The target is a tetratricopeptide (TPR) repeat protein from Bacillaceae.

Target sequence: MEQLEEYEQELHEMEEPNDGYYSILINIYKEMYKRLISLARKDSDQYGYSLNYTKKLLVSYLITYGTYLKMTNIKDDELAIKSLKEAVKLEHNNPIAHYRLGFLSYKKEDFSNSVQYFQSAIDFHHTYNNPDYQLNKQQMFHAHMYLTNSALHVASRTYQELERLEWGKSEFLPNYEISPIFKMLSKNDEYLQENAFYKVTRNNVSTCSKEECEELIENNPRDTIVFYFSDRENMLRFNNNHVTLSPNSSDILRQLLINCTIDCPGTRFTFRDYFSRFGPDGEVIKSTFRKSIERLRDKLKDVGLADMVIVTRYKDETAYYFDANIPFIILYRVDDIVGQEITPL

Starting minibinder: MRRRRRRRRDPKHLLQLMEIMLDVFKDLFSNGNNFGDASKNIRRVAFDLKRKFFKYADAFSDEDRELVERLLRLMEKIVDLFFKFRRN

Here is the predicted structure of the unmutated complex.
Amino acid sequence: MEQLEEYEQELHEMEEPNDGYYSILINIYKEMYKRLISLARKDSDQYGYSLNYTKKLLVSYLITYGTYLKMTNIKDDELAIKSLKEAVKLEHNNPIAHYRLGFLSYKKEDFSNSVQYFQSAIDFHHTYNNPDYQLNKQQMFHAHMYLTNSALHVASRTYQELERLEWGKSEFLPNYEISPIFKMLSKNDEYLQENAFYKVTRNNVSTCSKEECEELIENNPRDTIVFYFSDRENMLRFNNNHVTLSPNSSDILRQLLINCTIDCPGTRFTFRDYFSRFGPDGEVIKSTFRKSIERLRDKLKDVGLADMVIVTRYKDETAYYFDANIPFIILYRVDDIVGQEITPL
Amino acid sequence: MRRRRRRRRDPKHLLQLMEIMLDVFKDLFSNGNNFGDASKNIRRVAFDLKRKFFKYADAFSDEDRELVERLLRLMEKIVDLFFKFRRN
Repeated sequence: MEQLEEYEQELHEMEEPNDGYYSILINIYKEMYKRLISLARKDSDQYGYSLNYTKKLLVSYLITYGTYLKMTNIKDDELAIKSLKEAVKLEHNNPIAHYRLGFLSYKKEDFSNSVQYFQSAIDFHHTYNNPDYQLNKQQMFHAHMYLTNSALHVASRTYQELERLEWGKSEFLPNYEISPIFKMLSKNDEYLQENAFYKVTRNNVSTCSKEECEELIENNPRDTIVFYFSDRENMLRFNNNHVTLSPNSSDILRQLLINCTIDCPGTRFTFRDYFSRFGPDGEVIKSTFRKSIERLRDKLKDVGLADMVIVTRYKDETAYYFDANIPFIILYRVDDIVGQEITPL
Repeated sequence: MRRRRRRRRDPKHLLQLMEIMLDVFKDLFSNGNNFGDASKNIRRVAFDLKRKFFKYADAFSDEDRELVERLLRLMEKIVDLFFKFRRN
């Protein structure tokens, strides 16, 4: 009895999910899905619901795994591509999965696949009925520009091959001129680079370039939080100090900054999606939540902001908000967001 | 507006999912899969699967919910025993 209670308490104090967590979880659901396919072929009335339920969960974890792979030191874009390809194999009309595959293909200069993935993302966006996997407005605009540029890159490679063949003078070949349309490629790439990141302040959401993000973190405004979700790590800078945050602490702080106010502070229910451990009621355990905030505060000591996470009471729950007098700039990549865009307060 | 009748197909499907999940869990550990330093992650996965089935247990009767909880505890004990055996 006492040993079991101590064990359960130890499990409740375990920290955020990591790469090994997702890998094991995905493998379990893959095996369940395989067995359910076989069972549902024998008796679809009995097993069809369980098959579809498991499929949806597996798709969700495969997409989420790709999102978290950039936040660890273990994985590269190829593992993200593999996970996303498995997701579209299971749910081939998922718009965000195709969008992310398109982006990763474009980044590695696989323009033929990039064309296919971005076209699919655009087409499926219009018919898909789950807003969690639909593209937001900025992503939809980027998808069209990426699609256009991917097609131009394919055409450009064909023209390069034409130039290499040294056609010589031939009475059977008409005079041909390479179209100046390839200037559009440069302009579109410029737009995509200039608008690669969201720039979120307390009152505004805009876009900016990676270079502007790096300038803001290096030469940050006085008495302003600069919080940068870079490609490899989540960096927070305040005046002359900086700290790197874990993915979970970063997500909690972003919610505290954007969505939590003195009038509507964040409770354990607000941050539910950032936790993997819950009590018998299916909600985040109060002590787990408090310890998660204390871990965030400990990191924030390195930048002198620990006391700016203010504790209060809200509807009989312990709640937190961030001091509204401290301005912030949050920077994260447009193409990495799943679901709806975070809006300012 | 018609409220949906309480046909308990969902509770039966959740028990079905748990049975299949326990078989998968047993087979993954019985096949000598080496998870290395992943003992905390495996325990975390077991607990999070427990939470997920408990979260959907609102459709269960109190008897079915109690059965689900007992099966999930058995799964956690199997994981604990497996890792104690591998440490030795």

Every structure and binding effect described here is a computer prediction, not a measurement.

The first design tries K50->R in the binder's third helix, where the lysine only grazes target E8. Binding holds steady, per the model. R50 finds no lasting partner, which may be why the similar side chain changes little. The starting sequence remains the parent, the best design so far, on which new mutations are made.

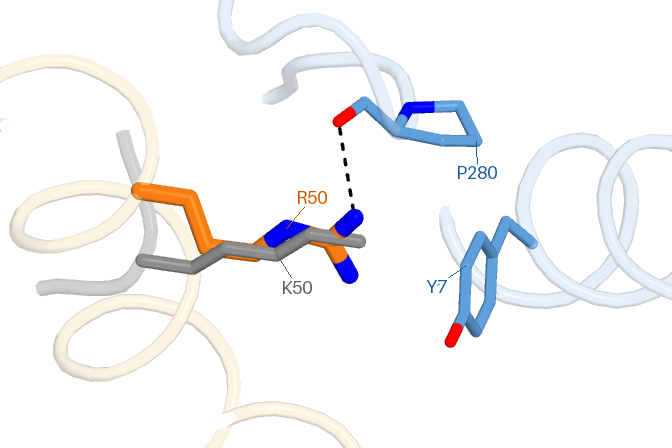
K50->R near target Y7 and P280, with the old binder overlaid on the new pose; old side chains are gray, new ones orange and target residues blue. These views use one predicted model apiece and draw its polar contacts as dashes; the description keeps to bonds found in a majority of the models.

F25->W enlarges a second-helix ring that rests against target I28. The mutation is predicted to be neutral for binding. W25 meets the same isoleucine, so the extra bulk apparently adds nothing, and the parent keeps F25.

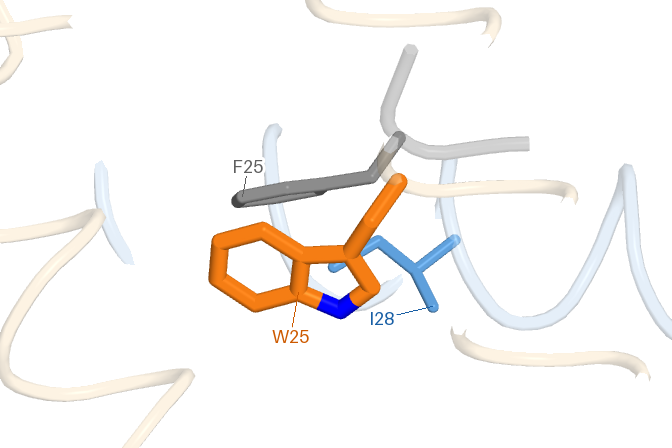
F25->W beside target I28.

L17->R replaces a second-helix leucine lying against target M32, S50 and Y53. Predicted affinity goes up, and this design becomes the parent. R17 keeps target S50 and Y53 but leaves M32, so the contacts alone do not explain the gain. A long chain with a charged tip may suit this partly polar spot.

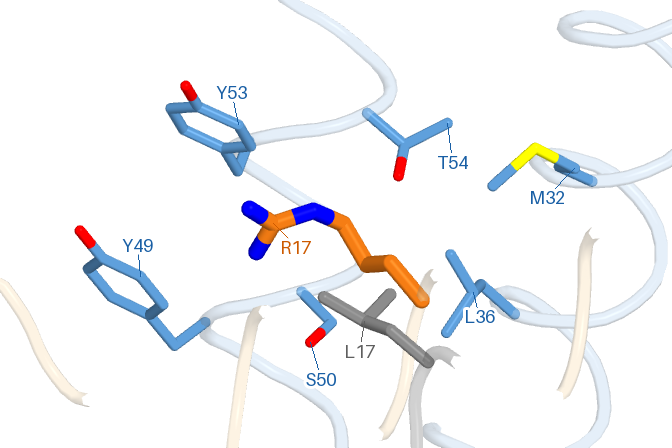
L17->R with target M32, S50 and Y53.

K40->Y changes a third-helix lysine that just brushes target M14. Placed in the parent, it shifts modelled binding favorably and is kept. Y40 lies against target L11 and E15, probably offering a broader surface than the flexible lysine did. Binder D48 also gains a hydrogen bond to target H12.

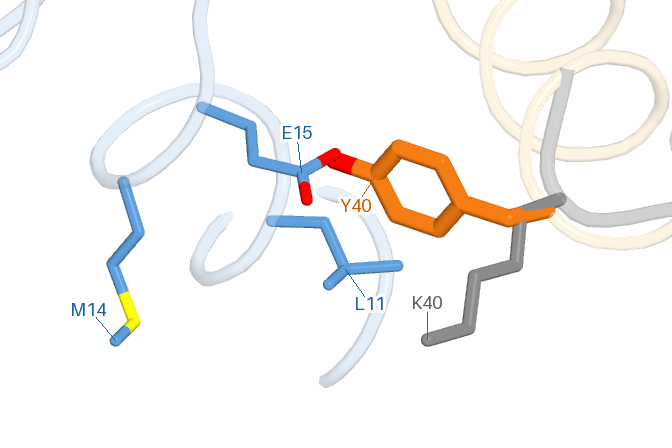
K40->Y with target L11, M14 and E15.

The next design tries L49->M, at a third-helix leucine touching target L25 and Y29. Binding drops, per the model, so L49 stays. Methionine hardly reaches target Y29, and binder D48 loses target H12 and Y21. The branched leucine seems to fit this hydrophobic patch better.

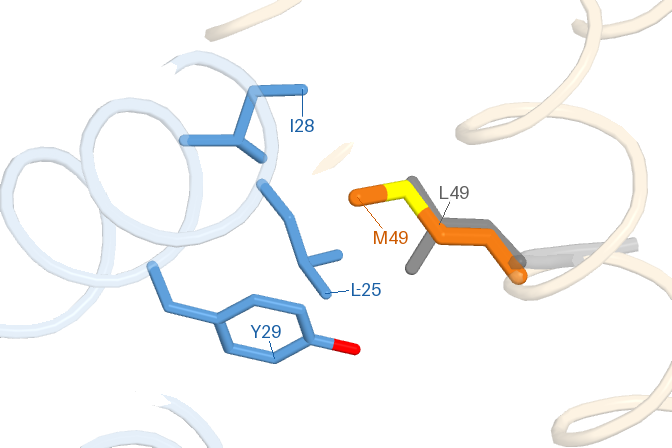
L49->M with target L25, I28 and Y29.

I20->M alters a second-helix isoleucine nestled among target M32, R35, L36 and L39. It is computed to be unfavorable for binding and is discarded. M20 loses target L39 and the binder shifts, suggesting that the stiffer, branched isoleucine helps seat this helix.

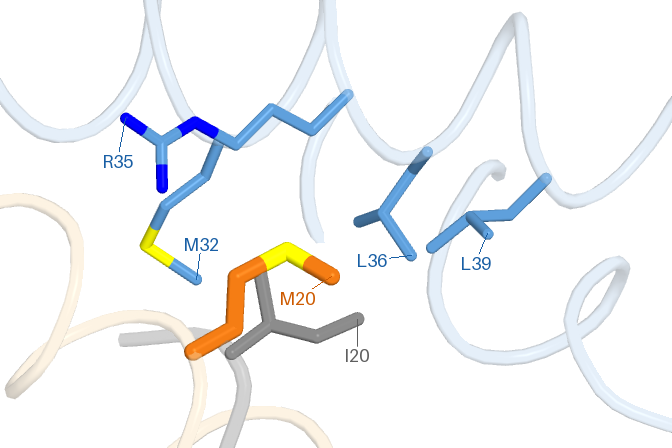
I20->M among target M32, R35, L36 and L39.

H13->N + F35->K + F47->H changes residues that touch target Y49, target I24, and target E8 and H12, respectively. Predicted affinity goes down, and the parent stands. In a shifted pose, N13 retains target Y49 and its backbone hydrogen-bonds to target S50, K35 has no stable partner, and H47 moves to target Y7 and L11. Losing hydrophobic rings may hurt, but no single mutation can be blamed.

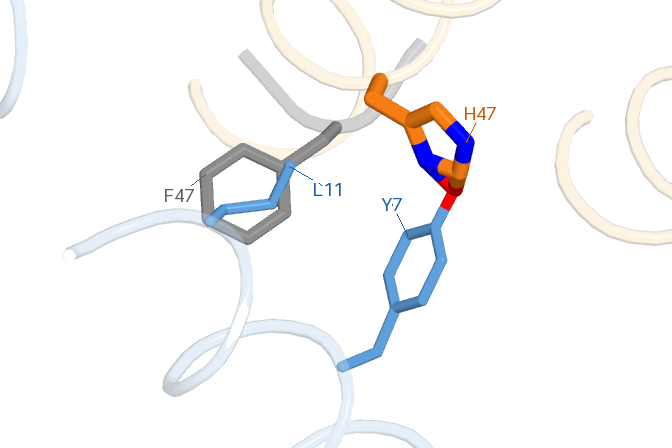
F47->H near target Y7 and L11, with the old binder overlaid on the new pose.

K55->F replaces a third-helix lysine that leans on target R272 and forms a salt bridge with target D273. In the parent, it shifts modelled binding sharply for the worse and is rejected. F55 holds no steady contact and the binder moves, plausibly because a neutral ring cannot replace the charge pair.

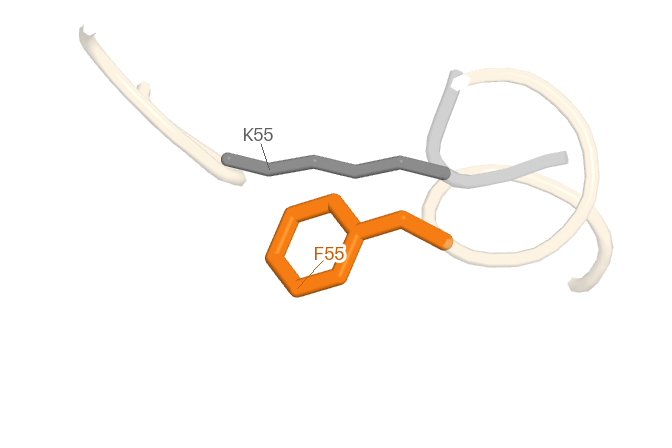
K55->F, with the old binder overlaid on the new pose and no target residue close enough to draw.

Another design tries R17->Q + Y40->F + R44->K. In the parent, R17 touches target S50 and Y53, Y40 touches target L11 and E15, and R44 contacts target Y21 while hydrogen-bonding to the target's E15 backbone. Binding drops steeply, per the model, and none is kept. The pose changes: Q17 holds the same partners, but F40 and K44 both lose target E15. Trimming these polar groups may be costly, though their effects cannot be separated.

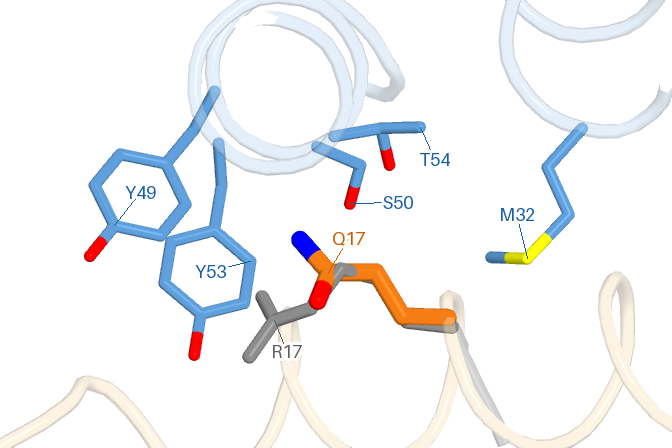
R17->Q with target M32, S50 and Y53.

A38->Q + N41->V + F47->A all fall in the third helix. A38 skims target I24, N41 hydrogen-bonds to target N18 beside G20 and Y21, and F47 rests on target E8 and H12. The combination is predicted to be favorable for binding and becomes the parent. The binder resettles, with Q38 against target I24, V41 among target Y21, I24, L25 and I28, and A47 against target F278 and G282. Binder R43 now hydrogen-bonds to the target's S276 backbone. Better hydrophobic packing and closer contact with this loop are likely reasons, with credit belonging to the set.

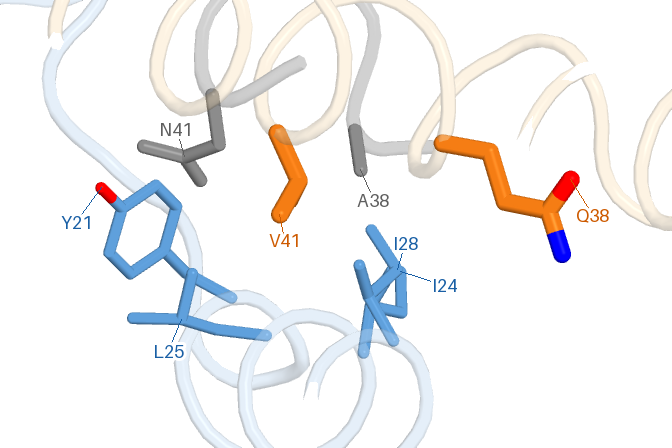
N41->V and A38->Q with target Y21, I24, L25 and I28, with the old binder overlaid on the new pose.

V24->I + D48->N + K50->R spans the second and third helices. V24 touches target I28, E31, M32 and R35, D48 now forms a salt bridge with target R272, and K50 lies along target P280, D281 and G282. Predicted affinity rises, giving a new parent. I24 keeps all but target I28, N48 hydrogen-bonds to target R272, and R50 hydrogen-bonds to the target's backbone at G279 and P280. Binder R8 also engages target Y49. K50->R was neutral alone, but the new pose may put the loop within arginine's reach; its share of the gain is unknown.

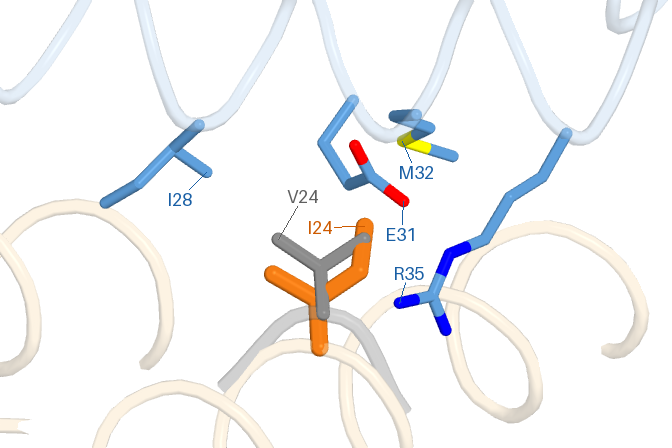
V24->I with target I28, E31, M32 and R35.

R8->E reverses the charge of a first-helix residue that lies against target Y49 and hydrogen-bonds to it through its own backbone. Placed in the parent, it leaves modelled binding about where it was and is not adopted. E8 scarcely touches the tyrosine, suggesting that this contact contributes little.

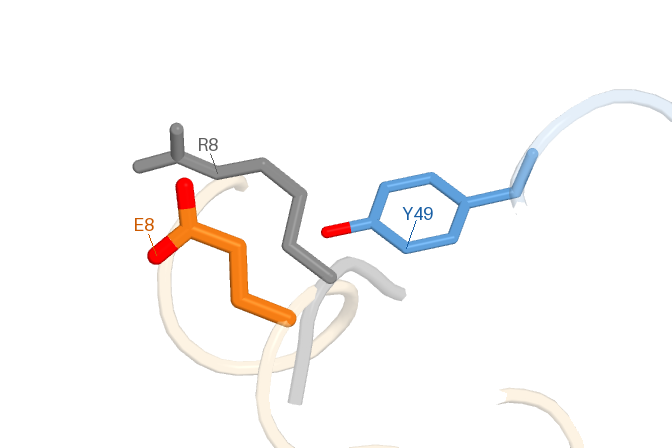
R8->E beside target Y49.

The next design tries R7->E + Q16->I + R43->K. R7 grazes target D45 and Y49. Q16 touches target Y47 and hydrogen-bonds to target S50 and the Q46 backbone, while R43 bonds to the target's S276 backbone. Binding falls, per the model, and the parent is retained. E7 has no steady partner, I16 touches target Q46 and Y47 without hydrogen bonds, and K43 loses its bond while staying near the like-charged target R277. The missing hydrogen bonds are a plausible shared cause.

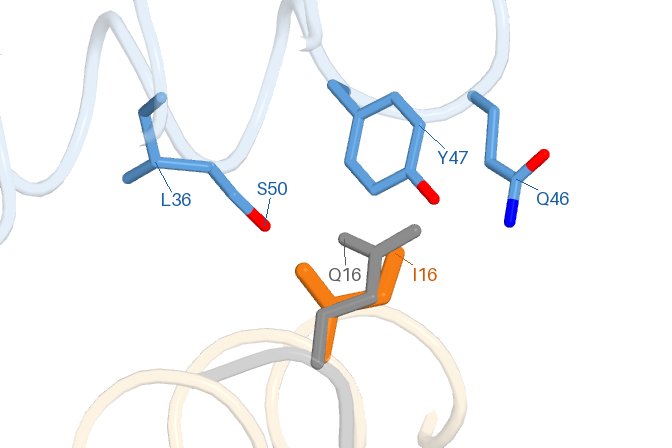
Q16->I with target Q46, Y47 and S50.

R17->I replaces the arginine now touching target M32, S50 and Y53. It is predicted to be unfavorable for binding, so R17 stays. I17 contacts target M32 and L345 but loses S50 and Y53, and binder H13 loses its backbone bond to target S50. A short hydrophobic side chain again seems less suited here than arginine.

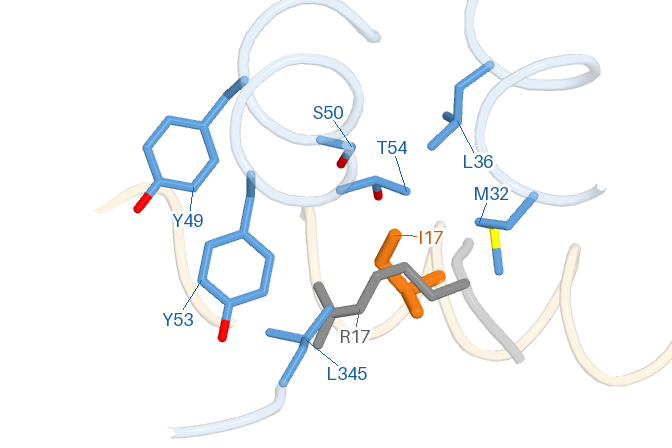
R17->I with target M32, S50, Y53 and L345.

F54->Y adds a hydroxyl to a third-helix ring resting on target P280 and D281. Computed affinity goes down, and F54 is retained. Y54 keeps only target D281, and binder R50 loses its bond to target G279. The hydroxyl may disturb the ring's fit against the proline.

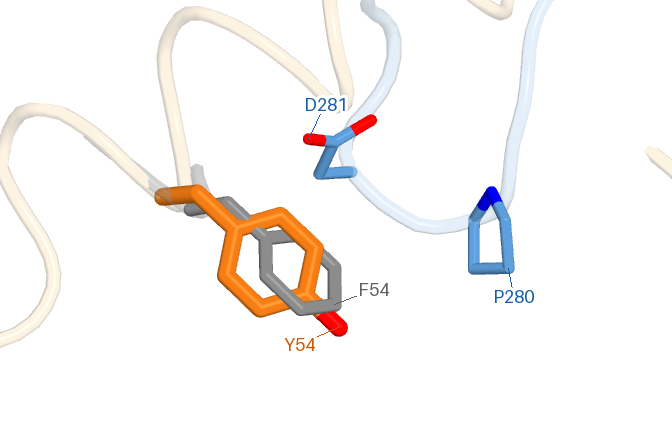
F54->Y with target P280 and D281.

R17->L + R43->Y + R44->E replaces three arginines. R17 touches target M32, S50 and Y53, and R43 bonds to the target's S276 backbone. R44 touches target F278 and hydrogen-bonds to target Y21 and the F275 backbone. In the parent, these mutations shift modelled binding unfavorably and are dropped. The binder moves: L17 loses target S50, Y43 turns to target L4, E8 and L11, and E44 keeps Y21 while forming a salt bridge with target R277. That charge pair apparently cannot offset the combined losses, including the bonds to the loop backbone.

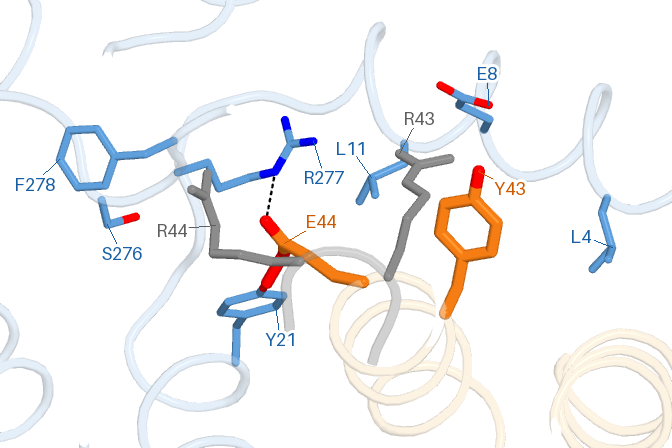
R44->E and R43->Y with target L4, E8, L11, Y21 and R277.

The best design overall carries L17->R + V24->I + A38->Q + K40->Y + N41->V + F47->A + D48->N + K50->R. Its predicted binding is far better than the start's, and its interface is modelled with confidence.

Final sequence: MRRRRRRRRDPKHLLQRMEIMLDIFKDLFSNGNNFGDQSYVIRRVAANLRRKFFKYADAFSDEDRELVERLLRLMEKIVDLFFKFRRN

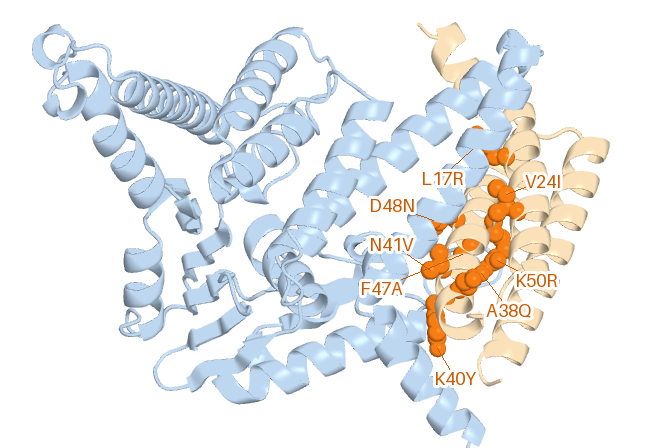
The final complex, with the target pale blue, the binder pale orange and side chains that differ from the start as orange spheres.

Against this target, the predictions favor hydrophobic packing flanked by hydrogen bonds. On the binder's second helix, that means branched I20 and I24 around target M32 and R35, D27 paired with target R35, polar Q16 by target Q46 and S50, and long R17 along target S50 and Y53. On the third helix, V41 and Q38 cover the patch around target I24. The target loop from F275 to E283 is met by small A47, by F54 on its proline, and by R43, R44 and R50 bonding to its backbone. Binder N48 bonds to target R272, and binder R51 pairs with target E283. Y40 helped in an earlier pose but is not among the final contacts.

The predictions disfavor methionine at binder position 20 or 49, leucine or isoleucine at 17, tyrosine at 54 and especially phenylalanine at 55. They also argue against giving up the hydrogen bonds of binder Q16, R43 and R44, although those residues were changed only in combinations.